# Nanobody side chains at the helical face of a PRD domain

A binder for this site must cover a largely helical surface where methionine, leucine and aromatic side chains lie close to serines, histidines and arginines. The chemical problem is to bury the greasy groups without depriving their polar neighbours of partners. The target is a PRD domain-containing protein from Leuconostoc mesenteroides, and the binder is a 112-residue nanobody.

Target sequence: MTQLIESALTLIRHDLLPDIDSSNLNYQRLIVHLRFFVDRLLDESHIQKGENSFDNVMSQHLSESLQKRYTSSYQCAQRVINYFEKQTKQKTGVNEQVYLTMHLQRIVDSSI

Starting nanobody: EVQLVESGGGLVQAGGSLRLSCVASGIGVSADFMAWYRQPPGNERDWVATILGDLLFYADSVKGRFTVSRDNAKNTLYLQMNSLEPEDTATYYCWDFMDQIWGQGTLVTVSS

This is the structural model for those sequences.
């Protein structure tokens, strides 16, 4: 649990946000999001992959647009998700790519 | 702690216009990653529009009539609704992707 979060934060600092620290409110929000994300992955009985199937189509369209517009944040999010999927042997819902990309991009935007 | 408050709803004649506002309050909020949904009386909630940073998306039923904008200084998301039709009658909600929360809703009634 804690090791997954720390490894994800290490990936994020290396890939995208080398100077981020705990005084940044958006960094705190990212950590909270990652904890909820890992909790969803480890508790298969509570995993709701987008919970509604019509939102999955919307989320795929949003994900493709984010990849084009916010490429660095999207790629970083994808690497974190791939790491989590490998470690937990669970698949993530499409919405998680969108949510994590947006959390990362807000930090990027606040840092510039 | 984060709250979304919609306003600007009311009764309007077909062909009229309204501007809805969604004010985000709380620590570290912004209007960068938000959406508008609506729930017609007795029906399920329908997606209306989404803003993800600079990216804008609209449901086909509102394309060309509705416009999303934001004022980041006020943490406010807007929905400009033009050429209103009776089928636009609904309670309109804003959604924040970052905190995954809904506002309270504002009722729009379009009379023929």
């Amino acid at each position: 649990m804690t090791q997954l979060i720390e490894s994800a934060l290490t990936l994020i600092r290396h890939d995208l946000l080398p100077d981020i620290d705990s005084s940044n409110l958006n960094y705190q929000r990212l950590i909270v999001h990652l904890r909820f994300f890992v909790d969803r992955l480890l508790d298969e009985s509570h995993i709701q992959k987008g919970e509604n199937s019509f939102d999955n189509v919307m989320s795929q369209h949003l994900s493709e647009s984010l990849q084009k517009r916010y490429t660095s944040s999207y790629q970083c999010a994808q690497r974190v998700i791939n790491y989590f999927e490998k470690q937990t042997k669970q698949k993530t819902g499409v919405n998680e790519q969108v949510y994590l990309t947006m959390h990362l991009q807000r930090i990027v935007d606040s840092s510039i | 702690e984060v709250q979304l408050v919609e306003s600007g709803g009311g009764l309007v004649q077909a062909g009229g216009s309204l501007r809805l506002s969604c004010v985000a309050s709380g620590i570290g909020v912004s209007a960068d990653f938000m959406a508008w949904y609506r729930q017609p009386p007795g029906n399920e909630r329908d997606w209306v529009a989404t803003i993800l940073g600079d990216l804008l998306f609209y449901a086909d039923s509102v394309k060309g009539r509705f416009t999303v904008s934001r004022d980041n200084a006020k943490n406010t998301l807007y929905l400009q609704m033009n050429s209103l039709e009776p089928e636009d009658t609904a309670t309109y909600y804003c959604w924040d992707f970052m905190d995954q929360i809904w506002g309270q809703g504002t009722l729009v009634t379009v009379s023929s």

All structures and binding effects here are computed, not measured, and may be mistaken. Residues are numbered sequentially along each chain, not by an antibody scheme. Each mutant is built on and compared with the working design, the best so far.

## CDR2 against the target surface

Gly53Tyr adds a large ring at a CDR2 position that only grazes target Tyr70. Expected affinity is about unchanged, and the edit is not kept. The tyrosine packs on target Tyr70 and Met102 and hydrogen-bonds to target Asp109, but lost packing on target Ser65 and Arg106 may offset these gains.

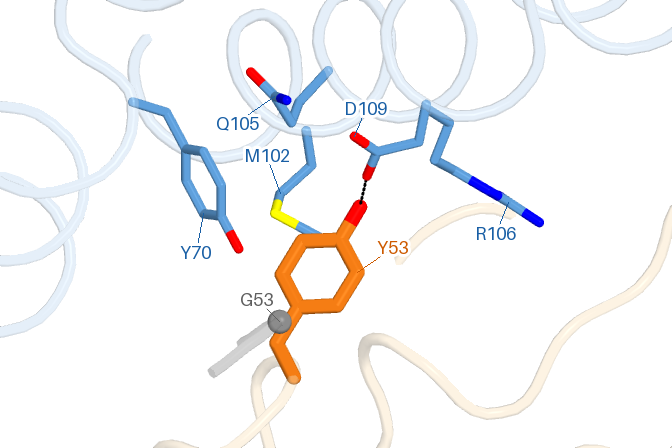
Gly53Tyr near target Tyr70, Met102 and Asp109, with the old side chain gray, the new one orange and target residues blue. Here and below, any dashes link polar atoms that lie close in one sampled model; the text goes by what most predictions agree on, which may be fewer bonds.

Phe57Gln replaces a CDR2 ring that lies on target His61, Leu62 and Ser65. The edit is expected to enhance affinity and enters the working design. Gln57 hydrogen-bonds to target Ser65, while binder Leu52 and Asp54 gain hydrogen bonds to target Tyr70. An amide probably suits this spot because it can partner the serine hydroxyl, which a phenyl ring merely covers.

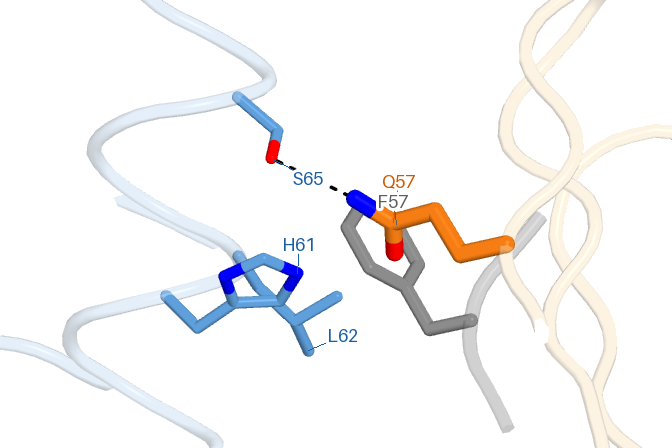
Phe57Gln beside target His61, Leu62 and Ser65.

## The nonpolar centre and its borders

Phe33Met and Asp54Asn come together. In CDR1, Phe33 packs on target Met102, Gln105 and Arg106; in CDR2, Asp54 forms a salt bridge with target Arg69 and hydrogen bonds with target Tyr70. The pair is expected to reduce affinity sharply and is discarded. No reliable binding mode emerges. Neutralizing the aspartate removes a charge pair, a plausible cost, but the two edits cannot be separated.

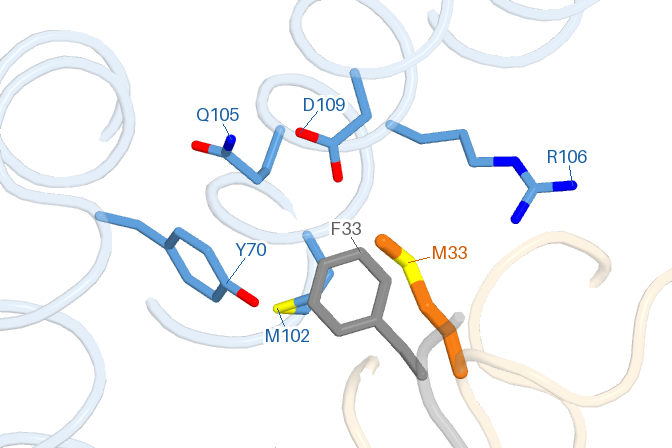
Phe33Met near target Met102, Gln105 and Arg106.

In CDR3, Phe97Ser shrinks a side chain that contacts target Phe54, Leu62 and Met102. A large reduction in affinity is expected, so phenylalanine stays. The mutant cannot be placed on the target with confidence, probably because serine is too small and polar to cover this hydrophobic patch.

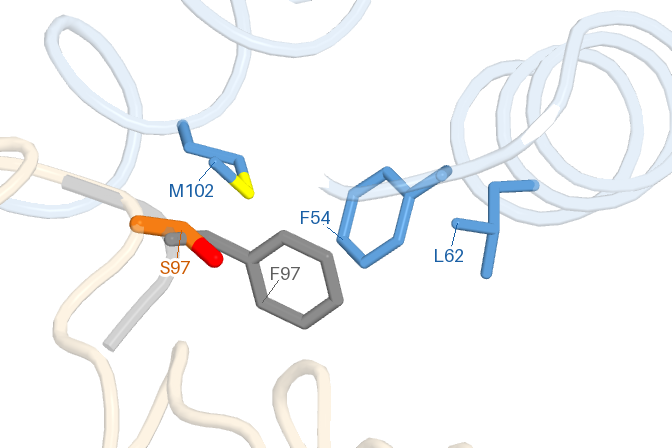
Phe97Ser with target Phe54, Leu62 and Met102.

The next mutant combines Leu55Ile, at a residue that brushes target Ser65, Arg69 and Tyr70, with Gln57Phe, at the hydrogen-bond partner of target Ser65. It is expected to reduce affinity and is set aside. Ile55 packs on target Arg69 and Phe57 on target Leu62 and Ser65, but the serine hydrogen bond disappears, along with two backbone bonds to target Tyr70 and binder Asp32's salt bridge to target Arg106. Undoing the earlier glutamine edit could suffice to explain this, leaving the isoleucine's effect unknown.

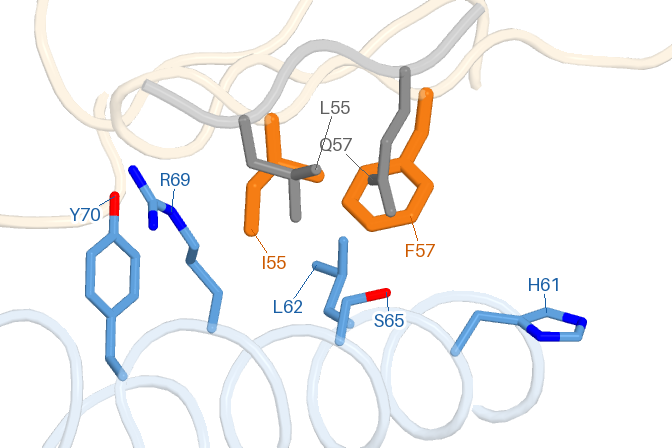
Gln57Phe and Leu55Ile along target His61, Leu62, Ser65 and Arg69.

Ala31Ile and Phe33Ile put two branched residues into CDR1, where Ala31 has no lasting target contact and Phe33 rests on target Met102, Gln105 and Arg106. Affinity is expected to fall steeply, and neither edit is retained. With no dependable model of the complex, contacts cannot show which isoleucine is responsible.

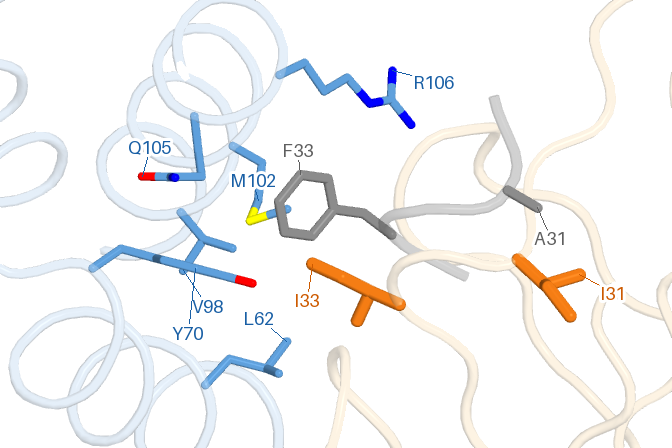
Phe33Ile and Ala31Ile with target Leu62, Met102, Gln105 and Arg106.

## The arginine edge and neighbouring ring sites

Ser30Asp places a negative charge on a CDR1 residue that just reaches target Arg106. This is expected to reduce affinity, and serine remains. Asp30 does form a salt bridge with the arginine, but binder Asp54 loses its hydrogen bonds to target Tyr70 and binder Phe33 leaves target Gln105. An exposed ion pair may be worth too little to repay those losses.

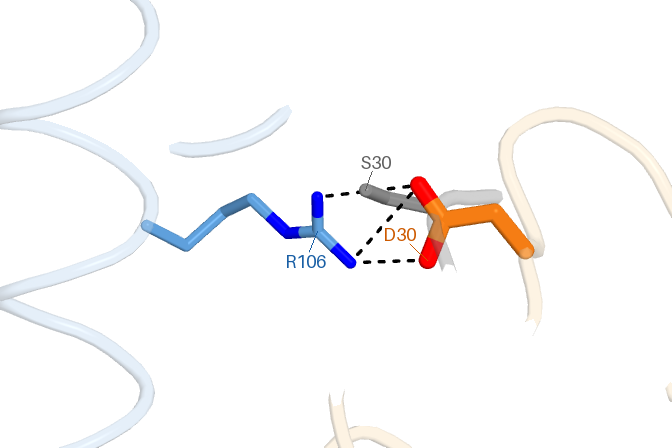
Ser30Asp beside target Arg106.

Phe97Tyr adds a hydroxyl to the CDR3 ring that sits on target Phe54, Leu62 and Met102. Expected to enhance affinity, this mutant becomes the working design. Tyr97 still packs on target Leu62 and Met102, and binder Gln57 gains contact with target His61. Keeping the ring probably preserves the coverage that serine lacks, although these contacts do not explain the hydroxyl's advantage.

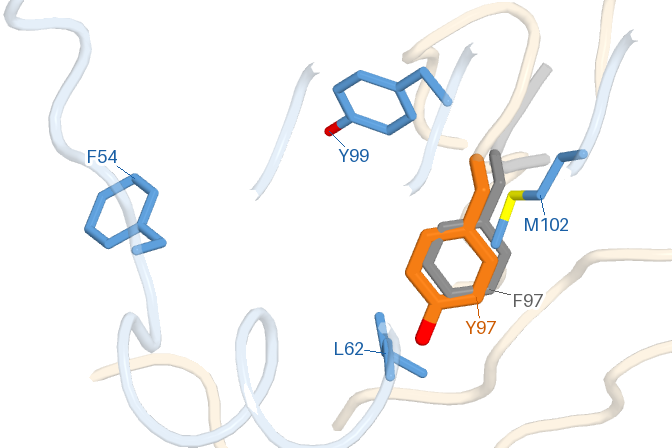
Phe97Tyr among target Phe54, Leu62, Tyr99 and Met102.

Gly28Glu and Gly53Leu replace two glycines, the first bonded through its backbone to target Arg106 and the second scarcely touching target Tyr70. Together they are expected to reduce affinity greatly, and both are dropped. No convincing complex is found. Glycine allows backbone shapes that other residues resist, but strain cannot be assigned to either position from this mutant.

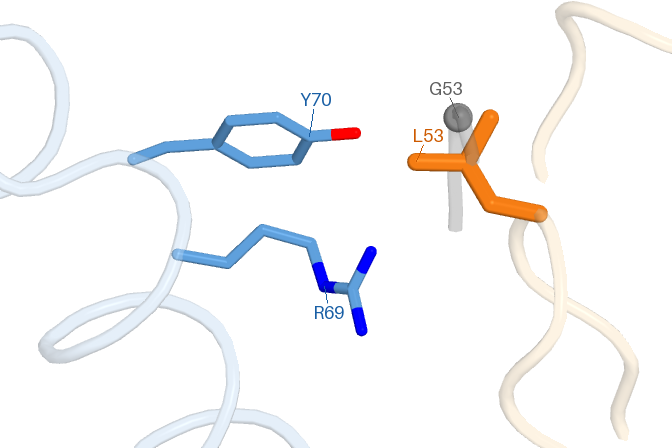
Gly53Leu near target Arg69 and Tyr70.

Gly53Phe changes only the glycine at the fringe of target Tyr70. Again a large loss of affinity is expected, and the edit is rejected. Phe53 packs on target Tyr70, Gln105 and Asp109, while binder Asp32 loses its salt bridge to target Arg106. Tyrosine was tolerated in an earlier background, so bulk alone is an unlikely cause; the ring may crowd the target aspartate without offering it a hydrogen bond.

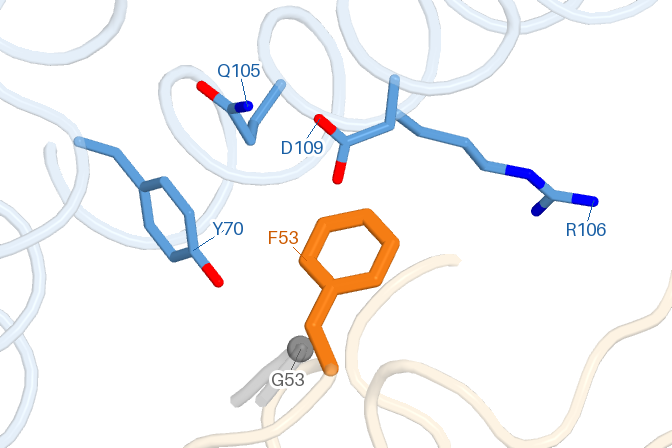
Gly53Phe with target Tyr70, Gln105, Arg106 and Asp109.

Ser30Tyr enlarges a residue whose backbone now hydrogen-bonds to target Arg106. Little change in affinity is expected, and the working design stands. Tyr30 packs on target Arg106 and Asn26 and hydrogen-bonds to the latter, which suggests that added contact at this edge brings little net benefit.

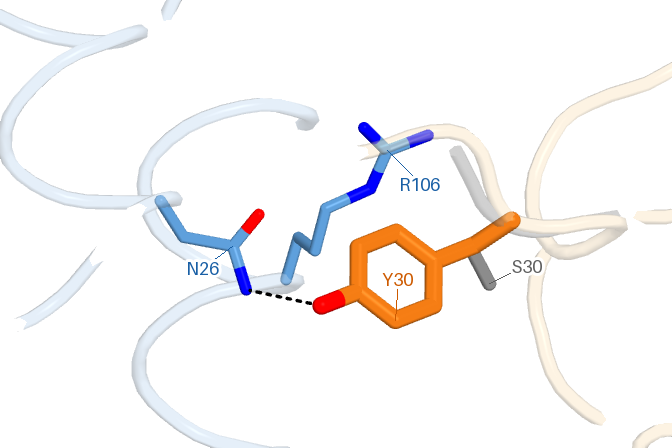
Ser30Tyr with target Asn26 and Arg106.

## Around target Met102 and Tyr99

Phe33Ile is next paired with Gln100Arg. Phe33 currently touches target Met102 and Gln105, and Gln100, in CDR3, leans on target Tyr99. The combination is expected to enhance affinity, and both edits are carried forward. Ile33 packs on target Leu62 and Met102, while Arg100 both packs on and hydrogen-bonds to target Tyr99. The nanobody shifts, bringing its Ala35 and Tyr37 onto target Met58 and giving up backbone bonds to target Tyr70. Better burial of nonpolar surface may be the reason, but neither edit can be credited alone. Ile33 is evidently acceptable here, so its earlier poor showing may reflect Ala31Ile or the different background.

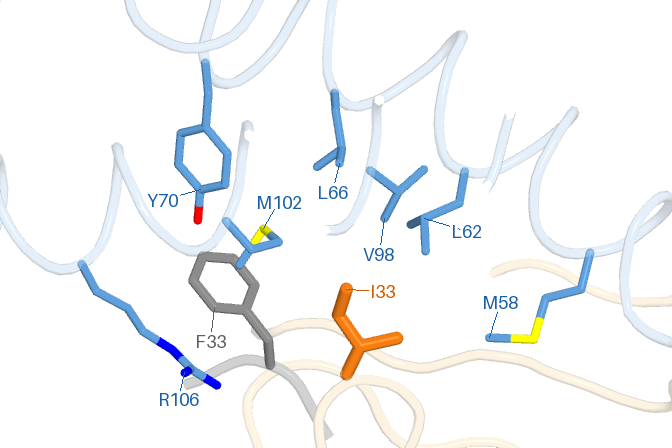
Phe33Ile among target Met58, Leu62, Val98 and Met102.

Met98Phe stiffens a CDR3 side chain that spans target Tyr99, Met102, His103 and Arg106. The expected reduction in affinity is large, so methionine is kept. Of those partners, Phe98 retains only the tyrosine, and binder Asp32 and Ala35 also lose packing. A flexible chain probably follows this helical surface in a way that a flat ring cannot.

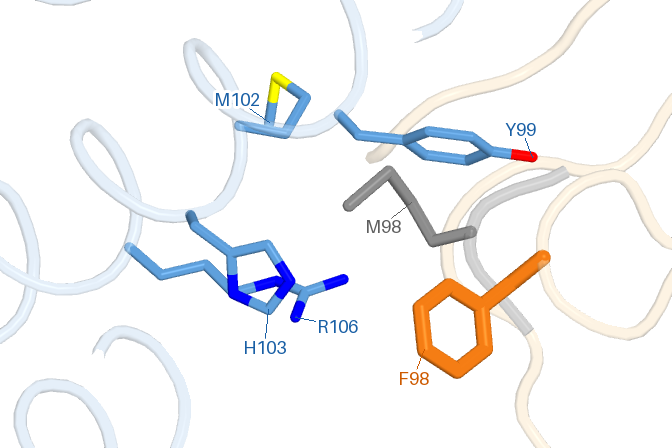
Met98Phe against target Tyr99, Met102, His103 and Arg106.

## CDR2 along target Ser65 and Arg69

Leu55Phe enlarges a residue packed on target Ser65. The mutant is expected to reduce affinity and goes no further. Phe55 spreads across target His61, Leu62 and Ser65, but binder Asp54 loses its salt bridge, Gln57 its bond to the target His61 backbone, and Leu52 its contact with target Met102. The ring seems to unsettle its neighbours in the loop.

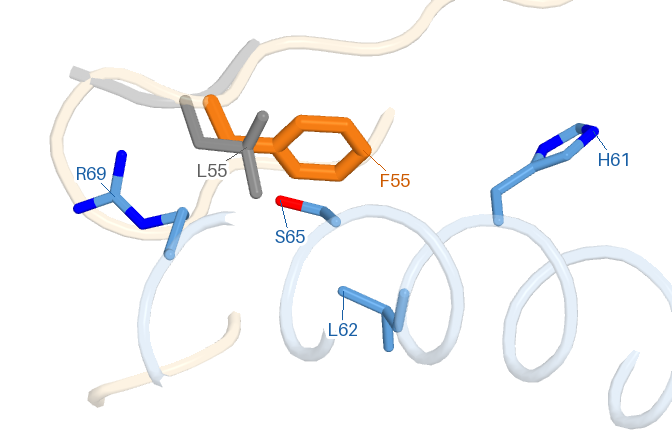
Leu55Phe beside target His61, Leu62, Ser65 and Arg69.

Gly53Asp introduces a charge where the glycine now skims target Arg69. Affinity is expected to stay much the same, and glycine remains. Asp53 makes only glancing contact with target Tyr70 and forms no salt bridge, so it probably stays mostly in solvent.

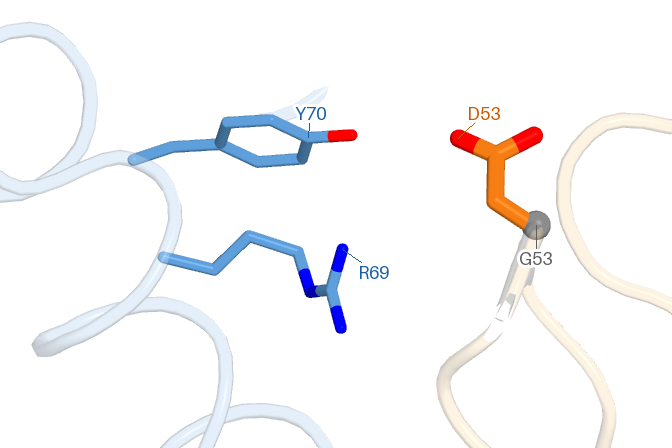
Gly53Asp near target Arg69 and Tyr70.

Ser30Gly accompanies Leu55Phe in a mutant that alters a light contact with target Arg106 and the packing on target Ser65. Reduced affinity is expected, and the pair is not adopted. Gly30 and Phe55 keep those same partners, but binder Leu52 again leaves target Met102, and Gln57 trades its bonds to target Ser65 and the His61 backbone for another bond to that histidine. Leu55Phe is unfavourable by itself and could account for the result.

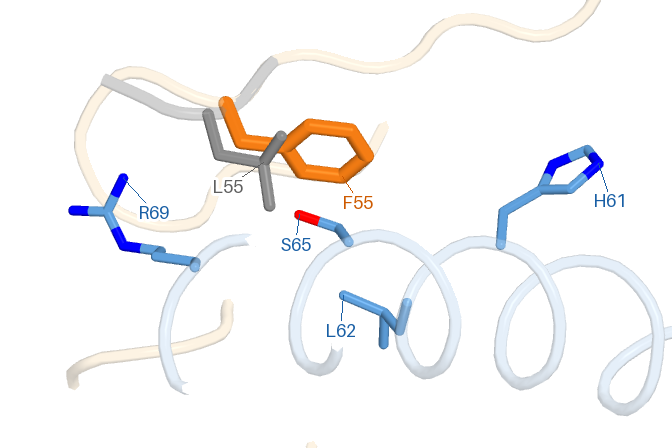
Leu55Phe with target His61, Leu62, Ser65 and Arg69.

Leu52Val shortens a CDR2 side chain that reaches target Met102. It is expected to reduce affinity substantially, and leucine is retained. Val52 touches target Leu62 instead, and binder Met98 loses contact with target Arg106. Valine probably lacks the reach to complete the packing around the target methionine.

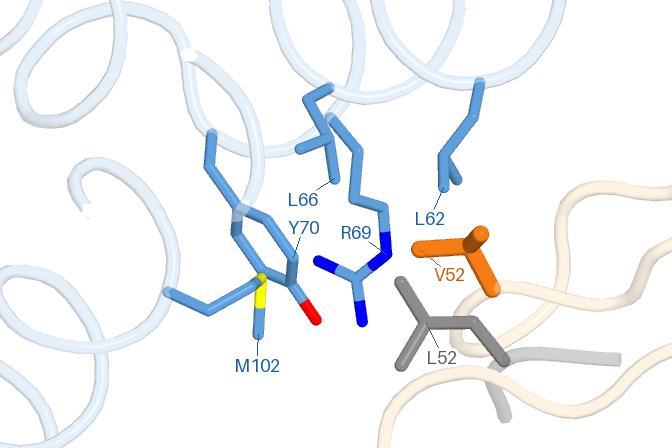
Leu52Val among target Leu62, Leu66 and Met102.

## The interface as a whole

The best design carries Phe33Ile, Phe57Gln, Phe97Tyr and Gln100Arg. It has a confidently modelled interface and is expected to have much higher affinity than the starting nanobody.

Final nanobody: EVQLVESGGGLVQAGGSLRLSCVASGIGVSADIMAWYRQPPGNERDWVATILGDLLQYADSVKGRFTVSRDNAKNTLYLQMNSLEPEDTATYYCWDYMDRIWGQGTLVTVSS

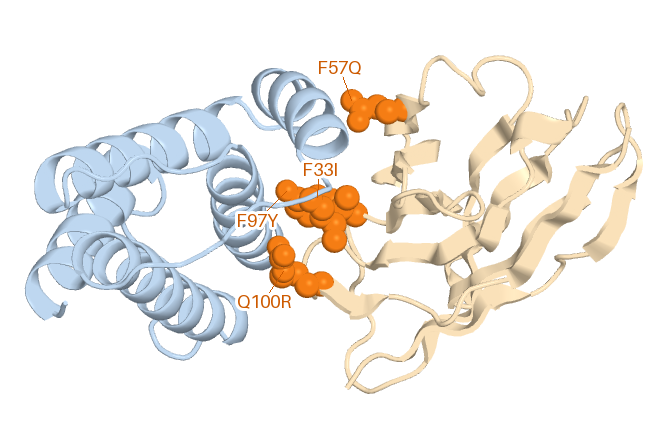
The final complex, with the target pale blue, the binder pale orange and side chains that differ from the start as orange spheres.

The predictions favor close nonpolar coverage of target Met58, Leu62 and Met102. Binder Ala35, Tyr37, Trp47 and Thr50 surround the first methionine, while Ile33, Leu52 and a flexible Met98 meet the second. Binder position 97 calls for an aromatic ring, preferably tyrosine, which in the final model packs on target Met58, Val98 and Tyr99 and hydrogen-bonds to target Ser59 and Asn95.

Around this centre, the models favor matched polar groups: binder Gln57 for target His61 and Ser65, binder Asp54 and Asp32 for target Arg69 and Arg106, and, alongside Ile33, binder Arg100 for target Tyr99. They disfavor shrinking binder position 52 to valine or 97 to serine, aspartate at 30, and phenylalanine at 53, 55, 57 or 98. Extra contacts at the rim appear to bring no predicted gain when they displace the packing and polar bonds already in place.